The target was a DUF2384 domain-containing protein from Acaryochloridaceae.

Target sequence: MLNLPDSFDRFLTPEECAQIDQTLLPARDRFSIRIAVYSWRYLQEVSQGLGIGIAELQPQQIEDWLRQDSSLQANELADESFMDLFGRLLISSLVPLHKIAQQDSVEIEALTLPQIISWFENQVKATL

Starting nanobody, numbered sequentially along the chain: EVQLQASGGGFVQPGGSLRLSCAASGSISSANFVGWFRQAPGKEREFVSAIRIKGIEFSYYADSVKGRFTISRDNSKNTVYLQMNSLRAEDTATYYCAPQNPGSYGRDDAYWGQGTQVTVSS

All structures and outcomes described here were predicted computationally, and none was tested by experiment.

## Mutant 1: S59N + G103N

The first mutant carried S59N + G103N, and its predicted binding held about level. In the binder's CDR2, Ser59 had only grazed target Gln68, and Asn59 did the same. In CDR3, Asn103 lost a faint contact with target Glu109. Binder Arg52 gained a hydrogen bond to target Ser71 but also approached the like-charged target Arg10, effects that may have cancelled. The starting design was retained.

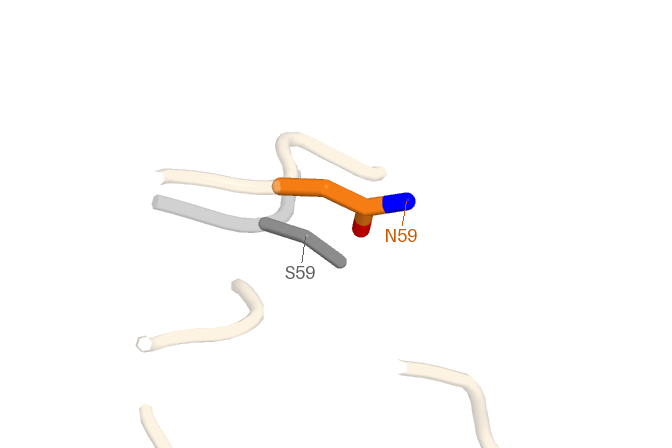
S59N, with no target residue near enough to draw; close-ups show old side chains in gray, new ones in orange and target residues in blue. Only one of the repeated predictions is pictured each time, with dashes for its possible hydrogen bonds; only those that persist from model to model count as bonds in the text.

## Mutant 2: A50G + N101R

A50G + N101R made predicted binding far weaker. Ala50 in CDR2 had rested against target Gly49, while Asn101 in CDR3 had brushed target Gln48. The mutant could not be placed reliably on the target. Removing the alanine methyl group may have left a gap, though the bulky new arginine could also have been responsible.

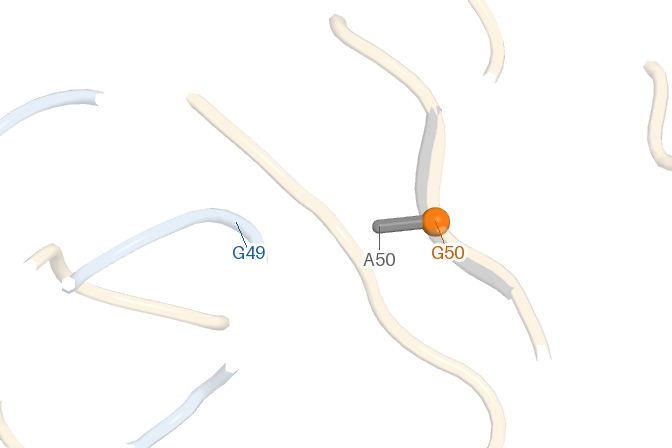
A50G beside target Gly49, overlaid on the earlier pose.

## Mutant 3: F33H + R107Q

The effect of F33H + R107Q on predicted binding, judged against the starting design, was a large reduction. No dependable complex emerged. Phe33 in CDR1 had lain against target Glu45, Gly49 and Trp65, whereas binder Arg107 had no lasting contact. The smaller, more polar histidine was therefore the likelier cause.

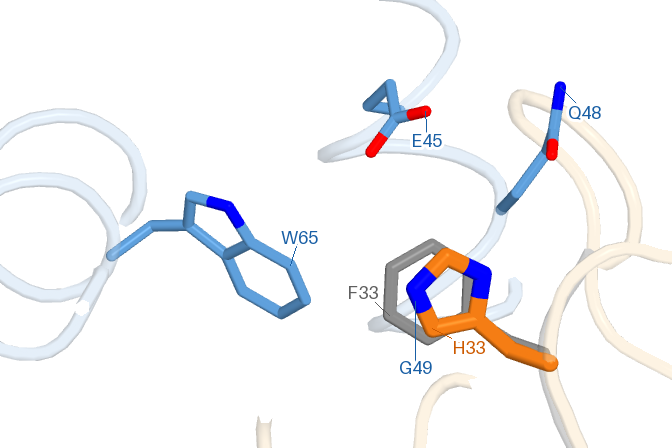
F33H overlaid on the earlier pose, with target Glu45, Gln48, Gly49 and Trp65.

## Mutant 4: R52H + S59Q

With R52H + S59Q, the binder was expected to bind much less avidly, and its position became uncertain. Arg52 in CDR2 had formed a salt bridge with target Glu45. Histidine, shorter and mostly uncharged, would struggle to replace it. Binder Ser59 had been peripheral, although a contribution from its mutation could not be excluded.

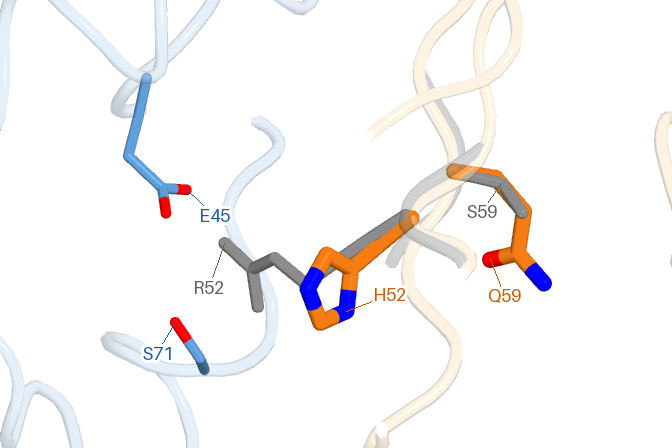
R52H + S59Q overlaid on the earlier pose, with target Glu45 and Ser71.

## Mutant 5: A50T + G106A

Next came A50T + G106A, and predicted binding improved. Like the alanine before it, Thr50 lay against target Gly49, but it also hydrogen-bonded to that residue's backbone and reached target Trp65. A small side chain offering both a hydroxyl and a methyl group seemed to suit this spot. Ala106 in CDR3 made no steady contact, though it may have influenced the loop. Elsewhere, binder Tyr105 gained a hydrogen bond to target Ser47, and framework Phe37 lost its packing against target Leu50. This became the best design so far.

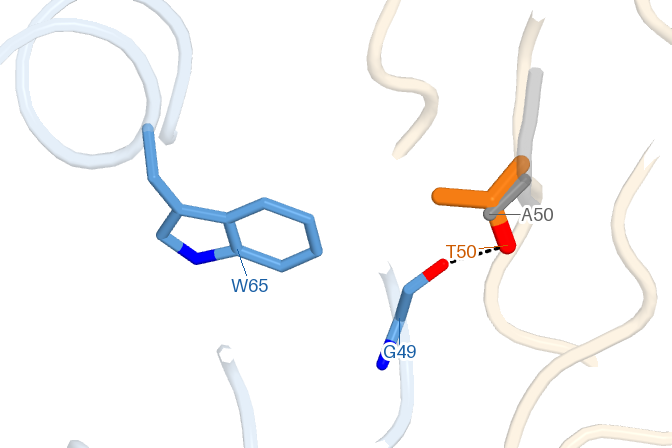
A50T with target Gly49 and Trp65.

## Mutant 6: R52Y + F58V

R52Y + F58V weakened predicted binding sharply, leaving no convincing binding mode. Tyrosine could not supply the charge that Arg52 had paired with target Glu45. Valine, also in CDR2, was much smaller than Phe58, which had covered target Trp65, Gln68 and Asp69. Either loss might have sufficed.

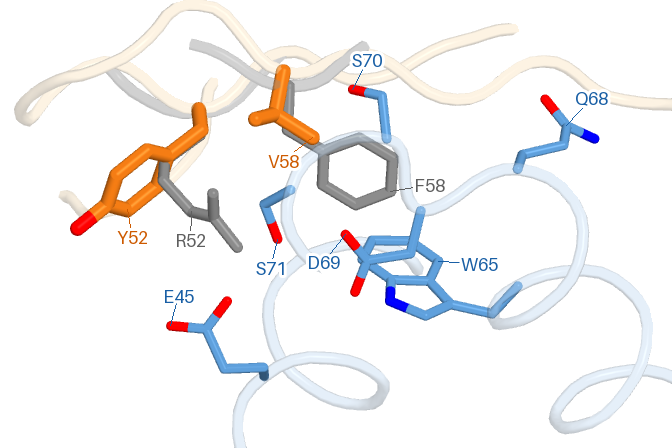
R52Y + F58V overlaid on the earlier pose, near target Glu45, Trp65, Gln68 and Asp69.

## Mutant 7: R52N + I56Q

Judged against the best design so far, R52N + I56Q caused a large fall in predicted binding. The complex could not be modelled with confidence. Ile56 in CDR2 had merely skimmed target Ser71, so suspicion fell mainly on Asn52, which had neither the length nor the charge for a salt bridge with target Glu45.

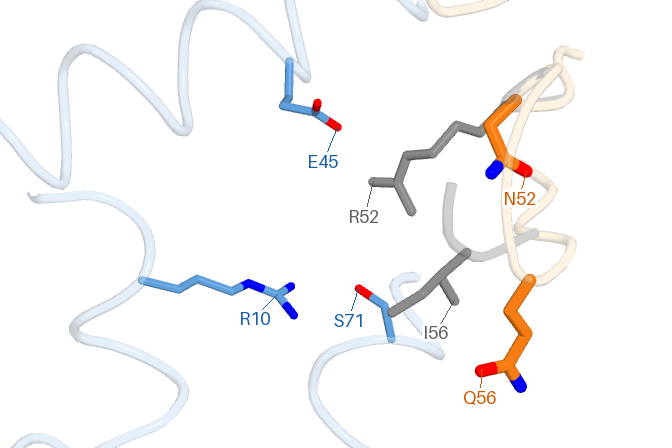
R52N + I56Q overlaid on the earlier pose, with target Arg10, Glu45 and Ser71.

## Mutant 8: Q100M + N101D

With Q100M + N101D, the binder was predicted to bind more avidly. In CDR3, Gln100 had packed against target Gln48; Met100 instead lightly touched the whole target stretch from Gln48 to Gly51. Asp101 brushed target Gln48 as asparagine had, and binder Tyr105 lost its hydrogen bond to target Ser47. A flexible, nonpolar methionine may have suited the neighborhood of target Leu50, but these faint contacts did not fully explain the gain. Both mutations were carried forward.

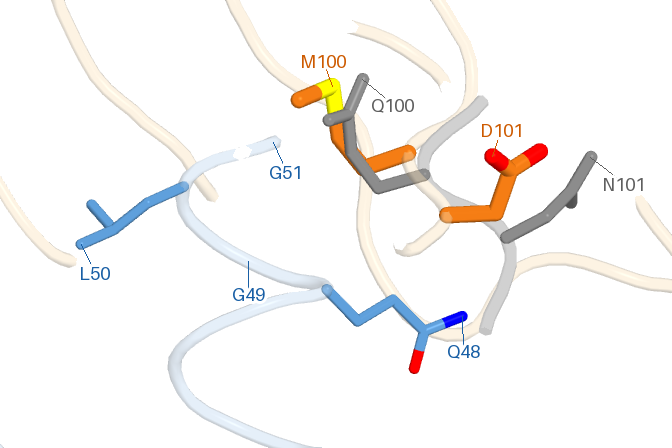
Q100M + N101D with target Gln48, Gly49, Leu50 and Gly51.

## Mutant 9: T50I + Y105P

For T50I + Y105P, predicted binding worsened greatly, and no reliable pose was found. Isoleucine lacked the hydroxyl with which Thr50 could bond to the backbone of target Gly49. Proline removed the CDR3 ring that had lain across target Gly51, Ile52 and Gly53, and it would also have constrained the binder's loop.

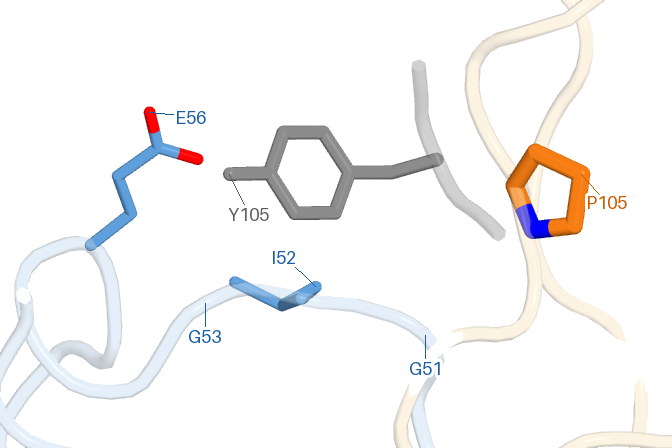
Y105P overlaid on the earlier pose, with target Gly51, Ile52 and Gly53.

## Mutant 10: I56G + M100R

I56G + M100R made predicted binding weaker. Binder Ile56 had by now settled against target Ser71, and glycine gave up that contact. Arg100 packed against target Gln48 but lacked methionine's light contacts with target Gly49, Leu50 and Gly51. Framework Tyr61 also lost its backbone hydrogen bond to target Gln68. These small losses probably added up, and the mutant was set aside.

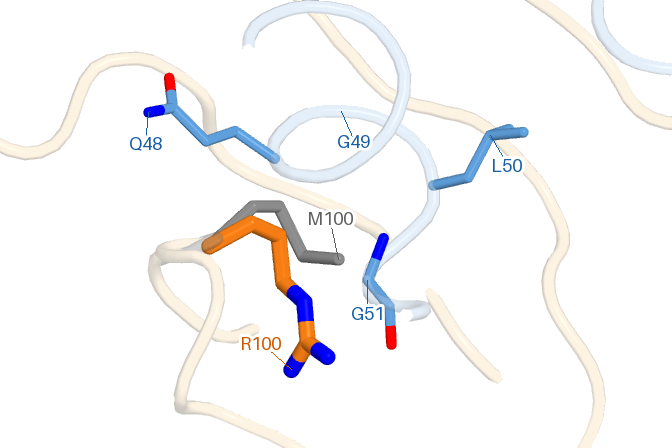
M100R with target Gln48, Gly49, Leu50 and Gly51.

## Mutant 11: F33N + Y105S

The computed effect of F33N + Y105S was a severe reduction in binding, with no settled placement on the target. Small polar residues replaced two aromatic ones: Phe33, which had covered target Glu45, Gln48, Gly49 and Trp65, and Tyr105, which had covered target Gly51 to Gly53. The lost packing surface was a plausible cause.

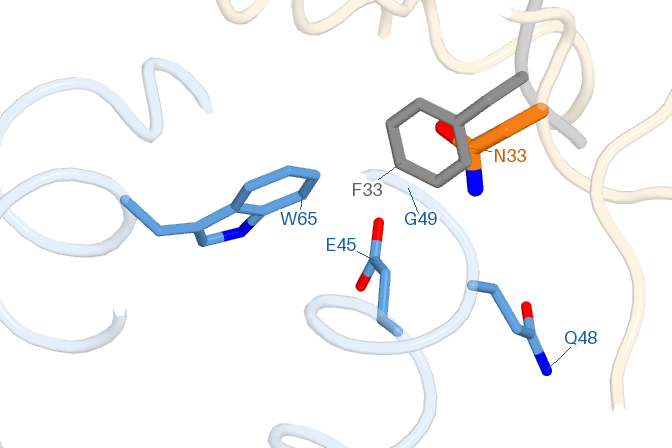
F33N with target Glu45, Gln48, Gly49 and Trp65.

## Mutant 12: S59H + P102H

With S59H + P102H, the binder was expected to bind much as before. His59 grazed target Gln68, as serine had. In CDR3, Pro102 had packed against target Gln48, whereas His102 lay against target Glu109, and binder Tyr105 slipped off target Gly53. Contacts appeared to have been traded without net benefit, so neither mutation was adopted here.

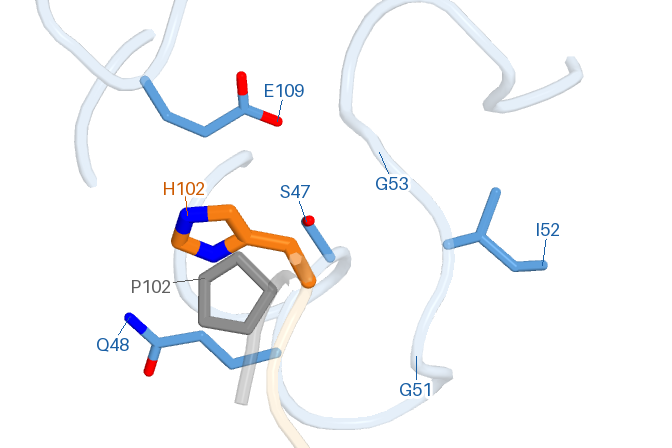
P102H with nearby target residues, including Gln48, Gly53 and Glu109.

## Mutant 13: F58N + P102H

When F58N + P102H was introduced, predicted binding improved. Asn58 gave up the phenyl ring's packing against target Trp65 and Gln68, but stayed against target Asp69 and hydrogen-bonded to it and to target Ser70, including the serine's backbone. An amide seemed well matched to this polar patch.

His102 left target Gln48, packed against target Gly53 and Glu109, and hydrogen-bonded to target Glu107. Freed from the proline ring, its backbone also paired with the backbones of target Ile52 and Gly53. Binder Ser104 and Tyr105 added backbone bonds to target Gly51, although Tyr105 no longer packed against target Gly51 or Gly53. Binder Met100 settled onto target Leu50.

P102H had not produced this network alongside S59H, so the gain could not be assigned to either mutation alone. The pair became part of the best design so far.

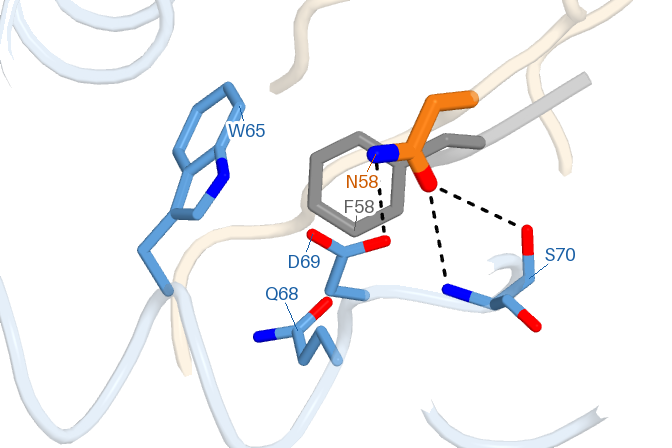
F58N with target Trp65, Gln68, Asp69 and Ser70.

## Mutant 14: F33Q + R52N

F33Q + R52N left predicted binding far weaker and the binder's placement unresolved. Both original residues had met target Glu45, Phe33 by packing and Arg52 by a salt bridge. Two neutral amides presumably replaced neither the ring nor the charge.

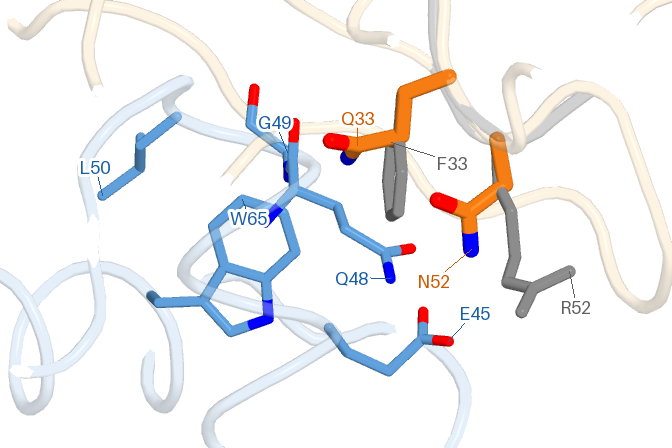
F33Q + R52N overlaid on the earlier pose, near target Glu45, Gly49 and Trp65.

## Mutant 15: R52N + Y105E

Relative to the best design so far, R52N + Y105E brought a steep drop in predicted binding. No credible complex formed. The salt bridge to target Glu45 was again removed. Glutamate could in principle have kept the backbone bond from Tyr105 to target Gly51, but was a poor substitute for a ring resting against nonpolar target Ile52.

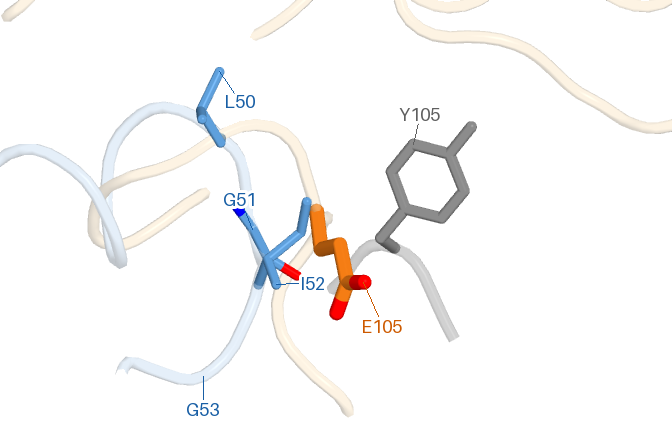
Y105E overlaid on the earlier pose, with target Leu50, Gly51, Ile52 and Gly53.

## Mutant 16: T50R + R52K

With T50R + R52K, the binder was predicted to bind far less avidly, and its pose was indeterminate. Arginine was probably too large for the place Thr50 had occupied against target Gly49 and Trp65. Lysine kept the positive charge facing target Glu45, but whether it could have replaced Arg52 on its own remained unknown.

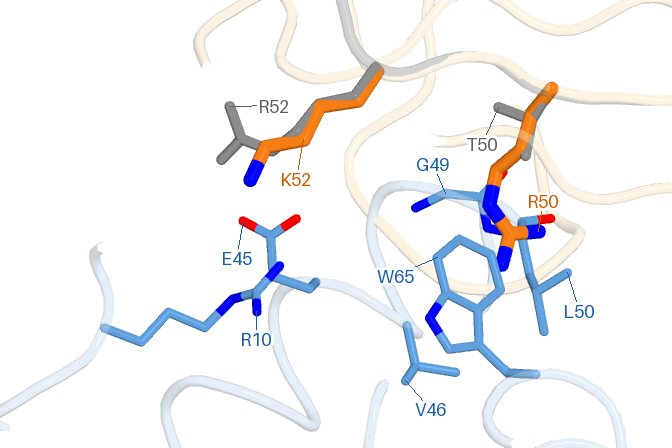
T50R + R52K overlaid on the earlier pose, near target Glu45, Gly49 and Trp65.

## Mutant 17: F33K + Y105F

In the case of F33K + Y105F, predicted binding deteriorated greatly, with no trustworthy pose. Phe105 retained a ring that could have met target Ile52. The more drastic mutation, and the likelier cause, placed a charged lysine where Phe33 had packed against target Gly49 and Trp65.

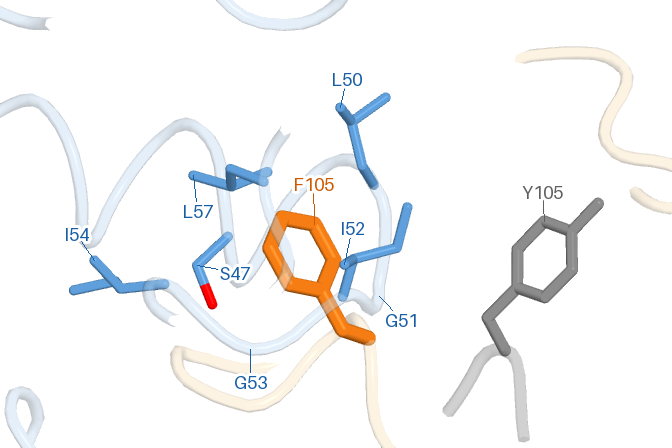
Y105F overlaid on the earlier pose, near target Gly51, Ile52 and Gly53.

## Mutant 18: F33S + I56H

F33S + I56H made predicted binding much weaker. Ser33 kept none of the phenylalanine's packing, while binder position 56 had no steady contact before or after. The binder shifted, its Asn32 losing a hydrogen bond to target Gln48 and its Asn58 parting from target Asp69. This suggested that Phe33 had helped hold the wider interface in place.

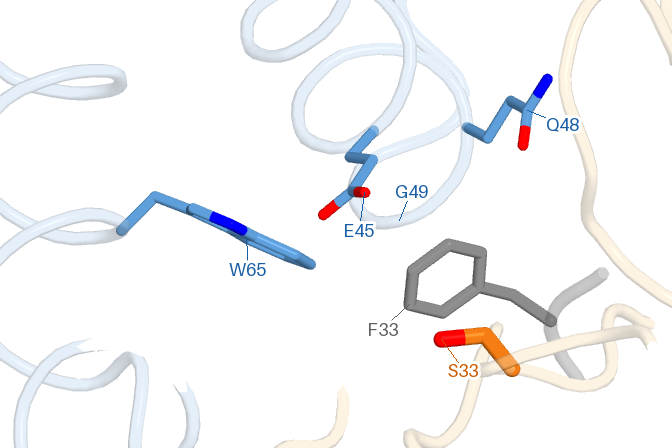
F33S with target Glu45, Gln48, Gly49 and Trp65.

## The final design and the target's preferences

Mutant 13 was the best overall, carrying A50T + F58N + Q100M + N101D + P102H + G106A. Its predicted binding was far better than that of the starting design, although confidence in the interface was only moderate.

Final sequence: EVQLQASGGGFVQPGGSLRLSCAASGSISSANFVGWFRQAPGKEREFVSTIRIKGIENSYYADSVKGRFTISRDNSKNTVYLQMNSLRAEDTATYYCAPMDHGSYARDDAYWGQGTQVTVSS

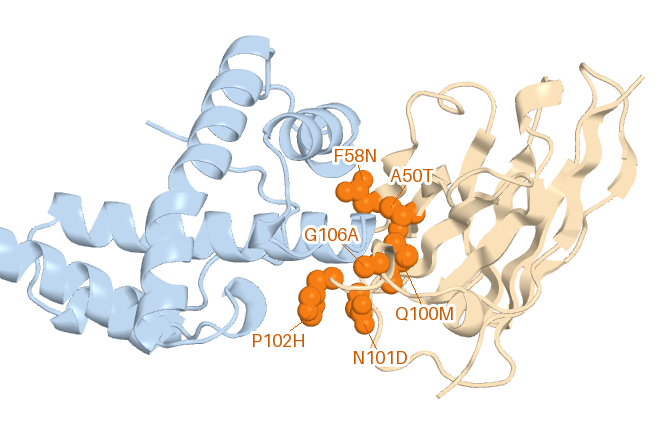
The final complex, with the target pale blue, the binder pale orange and the mutated side chains as orange spheres.

The predictions favored an aromatic Phe33 against target Gly49 and Trp65, a long, positive Arg52 paired with target Glu45, and a small, hydrogen-bonding Thr50 at the backbone of target Gly49. They also favored polar Asn58 beside target Asp69 and Ser70, nonpolar Met100 against target Leu50, and a CDR3 whose His102, Ser104 and Tyr105 paired with the backbone of the target's Gly51 to Gly53 loop. Binder Asn32, Phe47, Tyr60 and Tyr61 supplied further contacts but were never varied, nor was binder Asp63, which sat near the like-charged target Asp64.

Because mutations came in pairs, each preference was an inference. With that limit, the predictions argued against polar or charged replacements for Phe33, any substitution of Arg52, glycine or bulky residues at binder position 50, and loss of the ring at binder position 105.